The target is a winged helix-turn-helix DNA-binding protein, or one domain of it, from Bacteroidales.

Target sequence: MNYNANVGNDVGNDMNDREMQLINLIRKEPKITAKDIANILNLSKRQCERIIADLKNKGMLSRRGTNRTGYWKVEDL

Starting antibody Fv, heavy-chain and light-chain variable domains: VH: QVQLQESGPGLVAPSQSLSITCTVSGFSLTNRSVNWVRQPPGKGLEWLGMILNGGYKEYNSALKSRLSISKDNSKSQVFLKMNSLHTDDTARYYCARERRQSLAYWGQGTTLTVSS VL: DIVLTQSPASLSASVGETVTITCRASGNLYEILAWYQQKQGKSPQLLVYYADELEDGVPSRFSGSGSGTQYSLKINSLQPEDFGSYYCQHIEGLTVTFGGGTKLEIK

Backbone model:
Amino acid sequence: MNYNANVGNDVGNDMNDREMQLINLIRKEPKITAKDIANILNLSKRQCERIIADLKNKGMLSRRGTNRTGYWKVEDL
Amino acid sequence: QVQLQESGPGLVAPSQSLSITCTVSGFSLTNRSVNWVRQPPGKGLEWLGMILNGGYKEYNSALKSRLSISKDNSKSQVFLKMNSLHTDDTARYYCARERRQSLAYWGQGTTLTVSS
Amino acid sequence: DIVLTQSPASLSASVGETVTITCRASGNLYEILAWYQQKQGKSPQLLVYYADELEDGVPSRFSGSGSGTQYSLKINSLQPEDFGSYYCQHIEGLTVTFGGGTKLEIK
């Protein structure tokens, strides 16, 4: 069984549909919390944290500002 | 070197459709998004829409019913289609690439005139 | 939806003067604001990103500043090549919004 390599009809080679939805929310409200993201997207806390971690590892998402009061930035799309 | 270049029909009659091609080089459409922007003569810049690396599209809500963006990754081409043209659609049309949440790379633009 | 209002709409100034162009937003931009220069008949060129970061190759007489809903582009010691139009721009989510533009004419 091959991994699901063909996500080309969804958001990006780098992003699946959930990742795109999360990116869109963050760029609309940079201070949105992971909790609010999870609620809006109907995801568990763990699913949301995993998506965020994956996007950070891809260099597509970063935290700006102070450690506790910062906001998100979407890096180069 | 990142480059974008637009090509289109130049002159089109009202009520017909526009099709413009953006050919890119120096980056892959599987890795980066492309935006479309237009500028009527003597007026400001108006964002039309964009297509993400995976094919997701976002459009200017005011124009969404008439716009369609698509691409061919293997040809490094992005396509803008606009239906039901009227003279207000006369403008220079640009494609552009985002960097650092700004449009850092622009094509030279192609002029569309909508006239009987 | 974020609306960007630029002022002034047009401006005349002499070579050597310092000018300031402003961009006011209807909501917080979180310093995600770019400035572009567009010379007659040419494509826009990025000057400033993230409100105050100068794009490579842009002369240091250009500077951006601001936060929240108020942003400015300052051009020190105007040169003849600075004449043209200037636009601010923000991205909200995937949506791009431009200001209405400021036309800078050199006396």
């Amino acid at each position: 069984m091959n991994y699901n390599a063909n996500v080309g009809n969804d958001v990006g080679n780098d992003m699946n549909d959930r990742e795109m939805q999360l990116i869109n929310l963050i760029r609309k409200e940079p201070k949105i919390t992971a909790k609010d993201i999870a609620n809006i997207l109907n995801l568990s806390k763990r699913q949301c944290e995993r998506i965020i971690a994956d996007l950070k590892n891809k260099g597509m998402l970063s935290r700006r500002g102070t450690n506790r009061t910062g906001y998100w930035k979407v890096e180069d799309l | 070197q990142v480059q974008l270049q637009e090509s289109g029909p130049g002159l089109v009659a009202p009520s017909q459709s526009l099709s413009i091609t953006c050919t890119v080089s120096g980056f892959s459409l599987t890795n980066r998004s492309v935006n479309w922007v237009r500028q009527p003569p003597g007026k400001g810049l108006e964002w039309l829409g964009m297509i993400l690396n995976g094919g997701y599209k976002e459009y200017n809500s005011a124009l969404k019913s008439r716009l369609s963006i698509s691409k061919d990754n293997s040809k490094s081409q992005v396509f803008l289609k606009m239906n039901s043209l009227h003279t207000d659609d006369t403008a220079r049309y640009y494609c552009a690439r985002e960097r650092r949440q700004s449009l850092a790379y622009w094509g030279q633009g192609t002029t569309l005139t909508v006239s009987s | 939806d974020i609306v960007l209002t630029q002022s002034p709409a047009s401006l005349s100034a002499s070579v050597g003067e310092t000018v300031t162009i402003t961009c006011r937003a209807s909501g917080n931009l979180y310093e995600i604001l770019a400035w572009y220069q567009q010379k007659q008949g040419k494509s826009p060129q990025l000057l400033v990103y993230y409100a105050d970061e100068l794009e490579d190759g842009v002369p240091s007489r250009f500077s951006g500043s601001g936060s929240g809903t108020q942003y400015s582009l300052k051009i020190n010691s105007l040169q003849p090549e600075d004449f043209g139009s200037y636009y601010c721009q923000h991205i909200e989510g995937l949506t791009v919004t431009f200001g209405g533009g400021t036309k800078l004419e050199i006396k």

All structures and binding outcomes described here are computed by a predictive model, and none has been measured experimentally.

Carrying heavy-chain S33A, the binder is predicted to attach to the target about as firmly as the starting design, which serves as the parent. The substitution removes a hydroxyl group from CDR-H1 (positions are numbered sequentially along each chain). The model cannot place either antibody on the target with confidence, so the result says little about what the serine might contribute to a settled interface. The parent is retained.

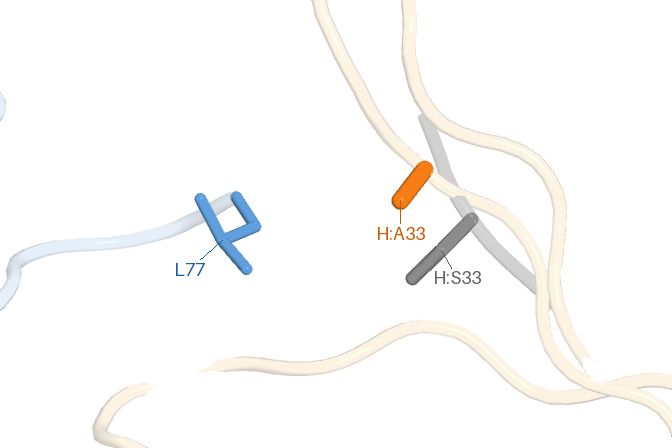
Heavy-chain S33A near target L77, with the old side chain in gray, the new one in orange and the target in blue. These views use one predicted model apiece and draw its polar contacts as dashes; only those that persist from model to model count as bonds in the text.

When light-chain G93N is modeled, the complex with the target is destabilized. Asparagine adds a polar side chain to CDR-L3 and narrows the range of backbone conformations open to the loop. That restriction could be the cost, although neither docking arrangement is reliable enough to show it. Glycine stays.

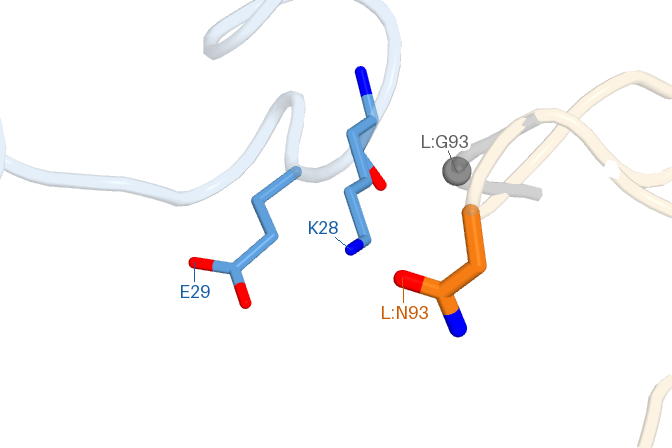
Light-chain G93N with target K28 and E29, the parent superimposed on the variant's pose.

According to the model, heavy-chain Y56A probably leaves affinity for the target about where it was. Removing an aromatic ring from CDR-H2 would be expected to matter if the ring were anchoring the complex, but no binding mode is established with or without it. The tyrosine is kept.

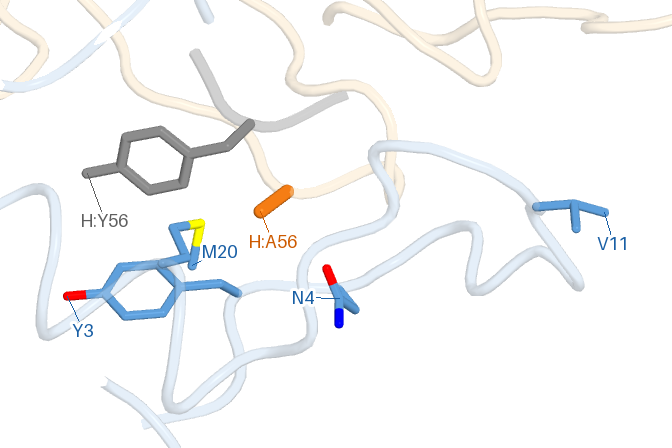
Heavy-chain Y56A with target Y3, N4, V11 and M20.

For light-chain Y30D, the prediction points to a possible loss of affinity. A broad aromatic surface in CDR-L1 gives way to a short carboxylate, which offers less area for packing and is costly to remove from water. With the antibody's placement still uncertain, no particular contact accounts for the decline, and the substitution is dropped.

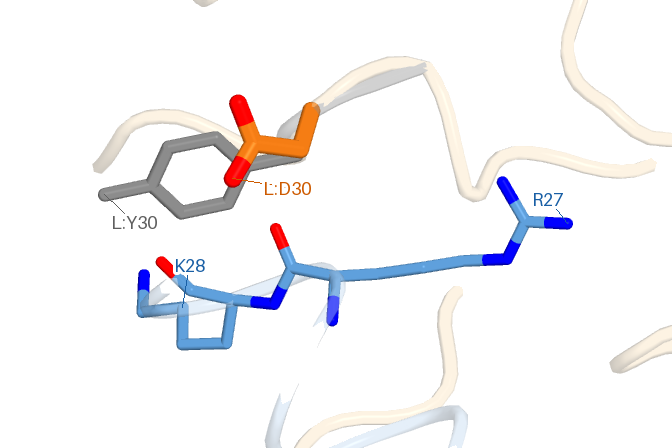
Light-chain Y30D with target R27 and K28, the parent overlaid on the variant's pose.

The light-chain Y50K variant, built from the same parent, is predicted to be the weaker binder. Here a tyrosine in CDR-L2 is exchanged for a flexible, positively charged side chain. Loss of the ring is again a plausible cause, but the structures are too uncertain to separate it from the effect of the added charge. Y50 remains.

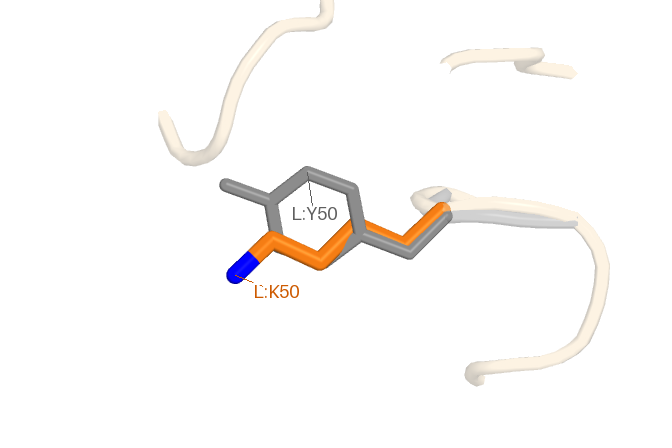
Light-chain Y50K, with the parent superimposed on the variant's pose and no target residue close enough to be drawn.

Once heavy-chain R32E is made, the modeled interaction with the target is undermined. The substitution reverses a charge in CDR-H1, which would be unfavorable if the loop faced acidic target residues. Neither model defines a partner for this position, so that reading is tentative. The arginine is retained.

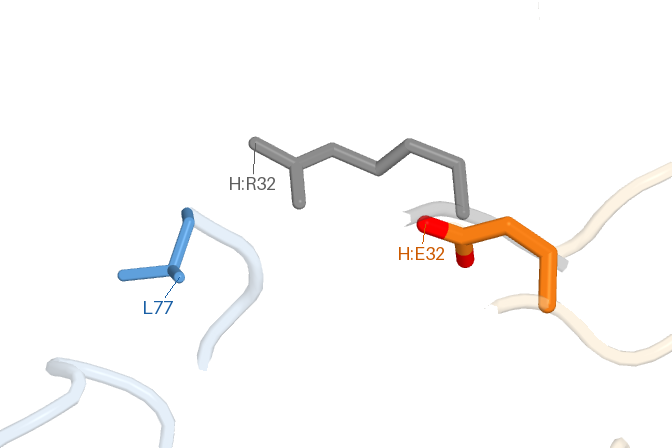
Heavy-chain R32E beside target L77.

With light-chain I32E, the binder is expected to hold the target less firmly. A branched hydrocarbon side chain in CDR-L1 becomes an acid, and the antibody still finds no well-defined site. The contacts therefore offer no explanation, and the starting design continues as the parent.

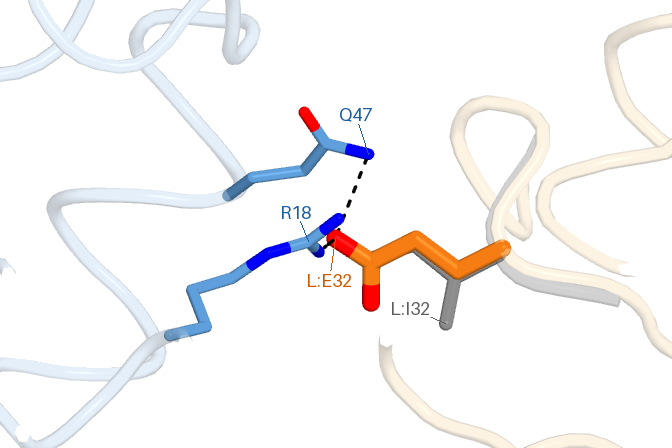
Light-chain I32E with target R18 and Q47, the parent overlaid on the variant's pose.

Modeling heavy-chain G55K yields a greatly stabilized complex. Whereas the glycine-containing parent has no dependable orientation, the variant settles on the target, with the new CDR-H2 lysine just reaching target D17. A long, positively charged side chain suits this acidic helix residue, and their attraction may help to select one orientation. So marginal a contact hardly explains the size of the gain, which more probably reflects the formation of the interface as a whole. This variant becomes the parent.

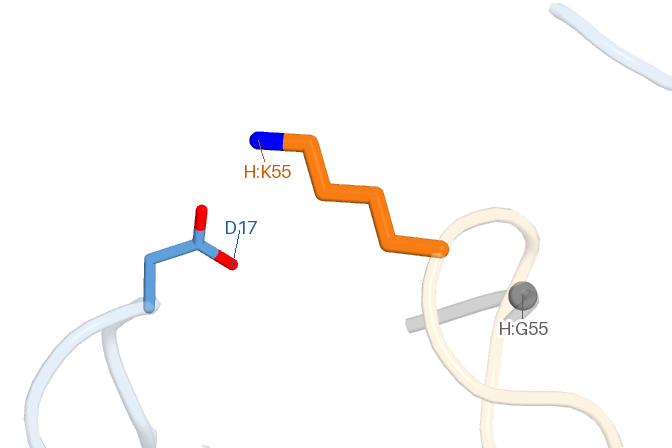
Heavy-chain G55K with target D17, the parent superimposed on the variant's pose.

In the model, heavy-chain E98W lowers affinity for the target sharply. The parent's glutamate, in CDR-H3, forms a salt bridge with target R27, on the same helix as D17. With tryptophan in its place, the antibody can no longer be positioned with confidence. The charge pair thus appears to be an anchor, although the bulk of the indole ring may add to the damage. E98 is kept.

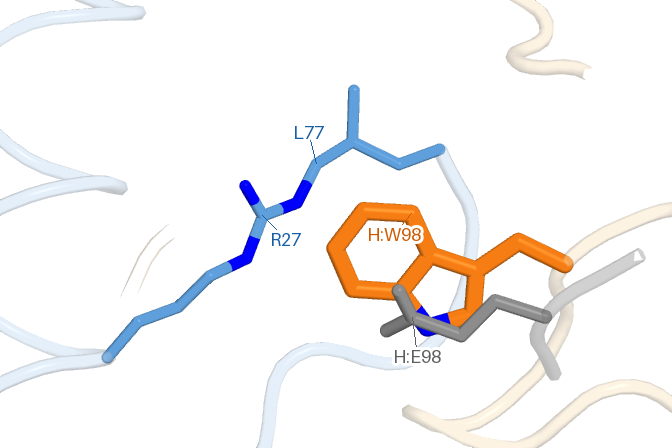
Heavy-chain E98W with target R27 and L77.

Light-chain E92R registers as a possible gain in predicted affinity. Both the glutamate and the arginine pack against target K28 from CDR-L3, and charge alone would favor the glutamate beside a lysine, so the local contact does not explain the result. The differences lie elsewhere. Heavy-chain R97 gains a salt bridge with target D76, light-chain E53 gains one with target R64, and heavy-chain N31 comes to rest on target M20, while heavy-chain Y56 loses a hydrogen bond to target D17. The substitution may act by shifting how the whole Fv sits. It is carried forward alongside heavy-chain G55K.

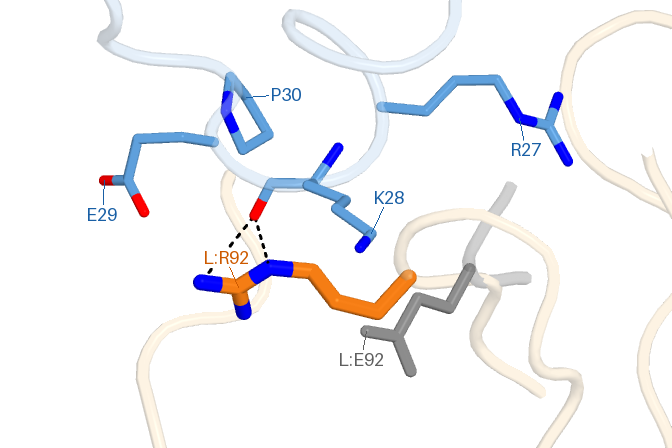
Light-chain E92R with target R27, K28, E29 and P30.

Derived from this new parent, the light-chain I91K variant is computed to bind the target more weakly. The CDR-L3 isoleucine only grazes target R27, whereas the lysine lies at the fringe of target M20 and L77 in a different binding pose. A positive charge next to R27 may be incompatible with the parent's arrangement, and the hydrophobic residues it approaches instead offer no countercharge. A residue with little direct contact can evidently still influence orientation. The isoleucine stays.

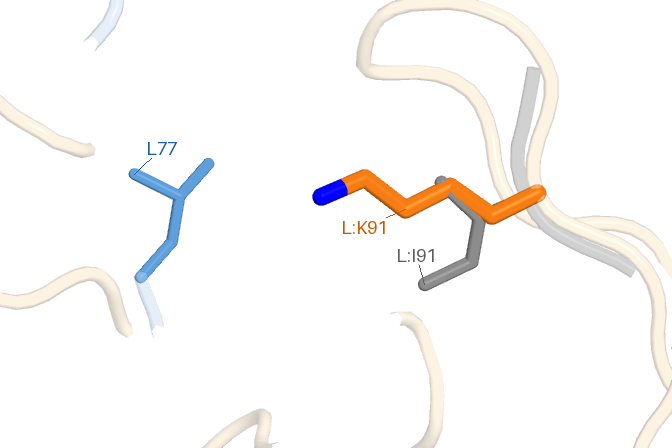
Light-chain I91K with target L77, the parent overlaid on the variant's pose.

After heavy-chain L52I is introduced, the predicted interaction is strengthened. Leucine and isoleucine both pack against target M20 and L77, so CDR-H2 keeps its hydrophobic contact while the side-chain branch moves closer to the backbone. The visible gains are in neighboring CDR-H1. The backbone of heavy-chain S28 now hydrogen-bonds to target D10, heavy-chain T30 pairs backbone to backbone with target N13, and heavy-chain R32 packs on target L77, though heavy-chain N31 gives up its contact with target M20. The altered shape plausibly lets CDR-H1 lie more closely along the target's N-terminal loop. This variant becomes the parent.

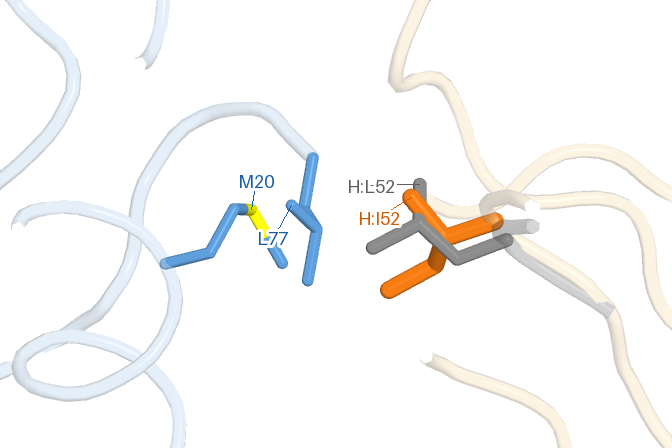
Heavy-chain L52I with target M20 and L77.

Carrying light-chain I32E, now in a background with a defined pose, the binder is predicted to attach less firmly. The parent's isoleucine packs against target P30. Glutamate keeps that contact and adds a salt bridge with target K73, yet the new pair does not translate into a better design. One interpretation is that partly burying a carboxylate beside the proline ring costs more than the salt bridge returns. The substitution is again discarded.

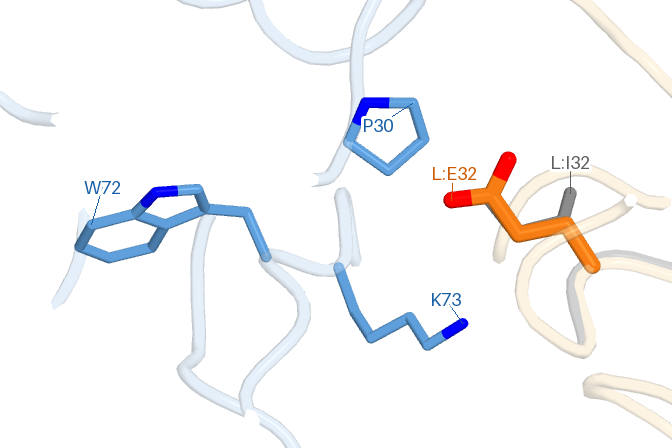
Light-chain I32E with target P30, W72 and K73.

When light-chain I32R is modeled, the complex is less stable than that of the parent. Arginine preserves the packing on target P30, extends it to target Y71 and hydrogen-bonds to the backbone of target W72. Elsewhere, heavy-chain Y56 regains its hydrogen bond to target D17, and salt bridges form between heavy-chain R100 and target E75 and between light-chain E53 and target K73. Against this, heavy-chain S33 and Q101 lose their hydrogen bonds to the backbone of target L77 and V74, respectively, which may matter more than the additions. Since both charges fare worse at light-chain position 32, a compact nonpolar residue seems to suit it better, and isoleucine is retained.

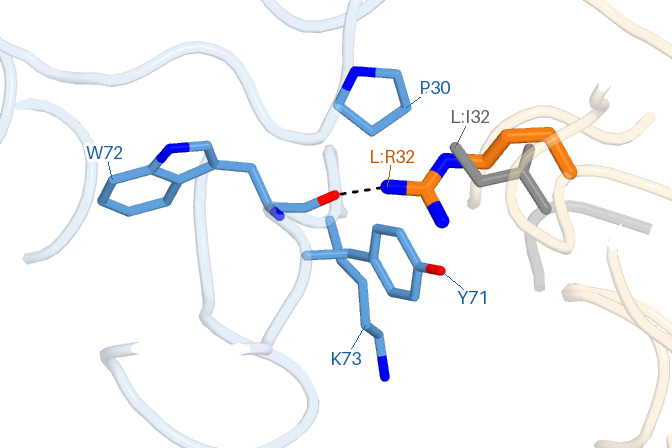
Light-chain I32R with target P30, Y71, W72 and K73.

By the model's estimate, light-chain G93E probably lowers affinity for the target. The parent's glycine uses its backbone to hydrogen-bond with target R27, including a direct link between the two main chains. Glutamate keeps a backbone hydrogen bond to R27 and packs against target K28, but the main-chain link is lost. Together with the earlier asparagine result, this suggests that a side chain here hinders the conformation or close approach that CDR-L3 needs. The parent is unchanged.

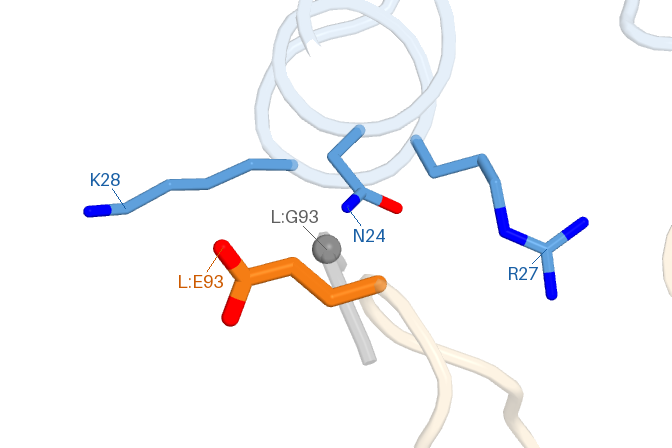
Light-chain G93E with target N24, R27 and K28.

The best design overall combines heavy-chain G55K and L52I with light-chain E92R. It is predicted to bind far better than the starting design, with an interface modeled at moderate confidence.

Final sequence: VH: QVQLQESGPGLVAPSQSLSITCTVSGFSLTNRSVNWVRQPPGKGLEWLGMIINGKYKEYNSALKSRLSISKDNSKSQVFLKMNSLHTDDTARYYCARERRQSLAYWGQGTTLTVSS VL: DIVLTQSPASLSASVGETVTITCRASGNLYEILAWYQQKQGKSPQLLVYYADELEDGVPSRFSGSGSGTQYSLKINSLQPEDFGSYYCQHIRGLTVTFGGGTKLEIK

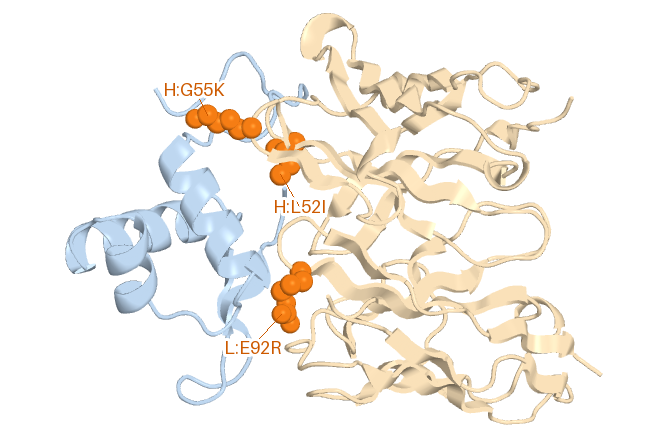
The final complex, with the target in pale blue, the binder in pale orange and the side chains that differ from the start as orange spheres.

For this target, the predictions favor a binder that matches the charges along one helix and covers the hydrophobic patch beside them. Target R27 calls for an acid at heavy-chain position 98, and target D17 for a long basic residue at heavy-chain position 55, where lysine forms a full salt bridge in the final model. Target M20 and L77 suit a branched aliphatic side chain at heavy-chain position 52, with isoleucine preferred to leucine. Heavy-chain R32 pairs with target D10 and D76, heavy-chain R97 with D76, and light-chain E53 with target R64, although the latter two binder positions are untested by substitution.

In the light chain, the predictions favor tyrosines at positions 30 and 50. In the final model, the first lies against target P30, K31 and Y71, and the second against target R64, K73 and E75. They also favor nonpolar residues at light-chain positions 32 and 91, glycine at 93 and, apparently for indirect reasons, arginine at 92. The changes to avoid are replacing the acid that meets target R27 with a bulky aromatic, putting charges in place of these tyrosines and isoleucines, reversing the charge of heavy-chain R32, and adding side-chain contacts at the expense of hydrogen bonds to the target's backbone.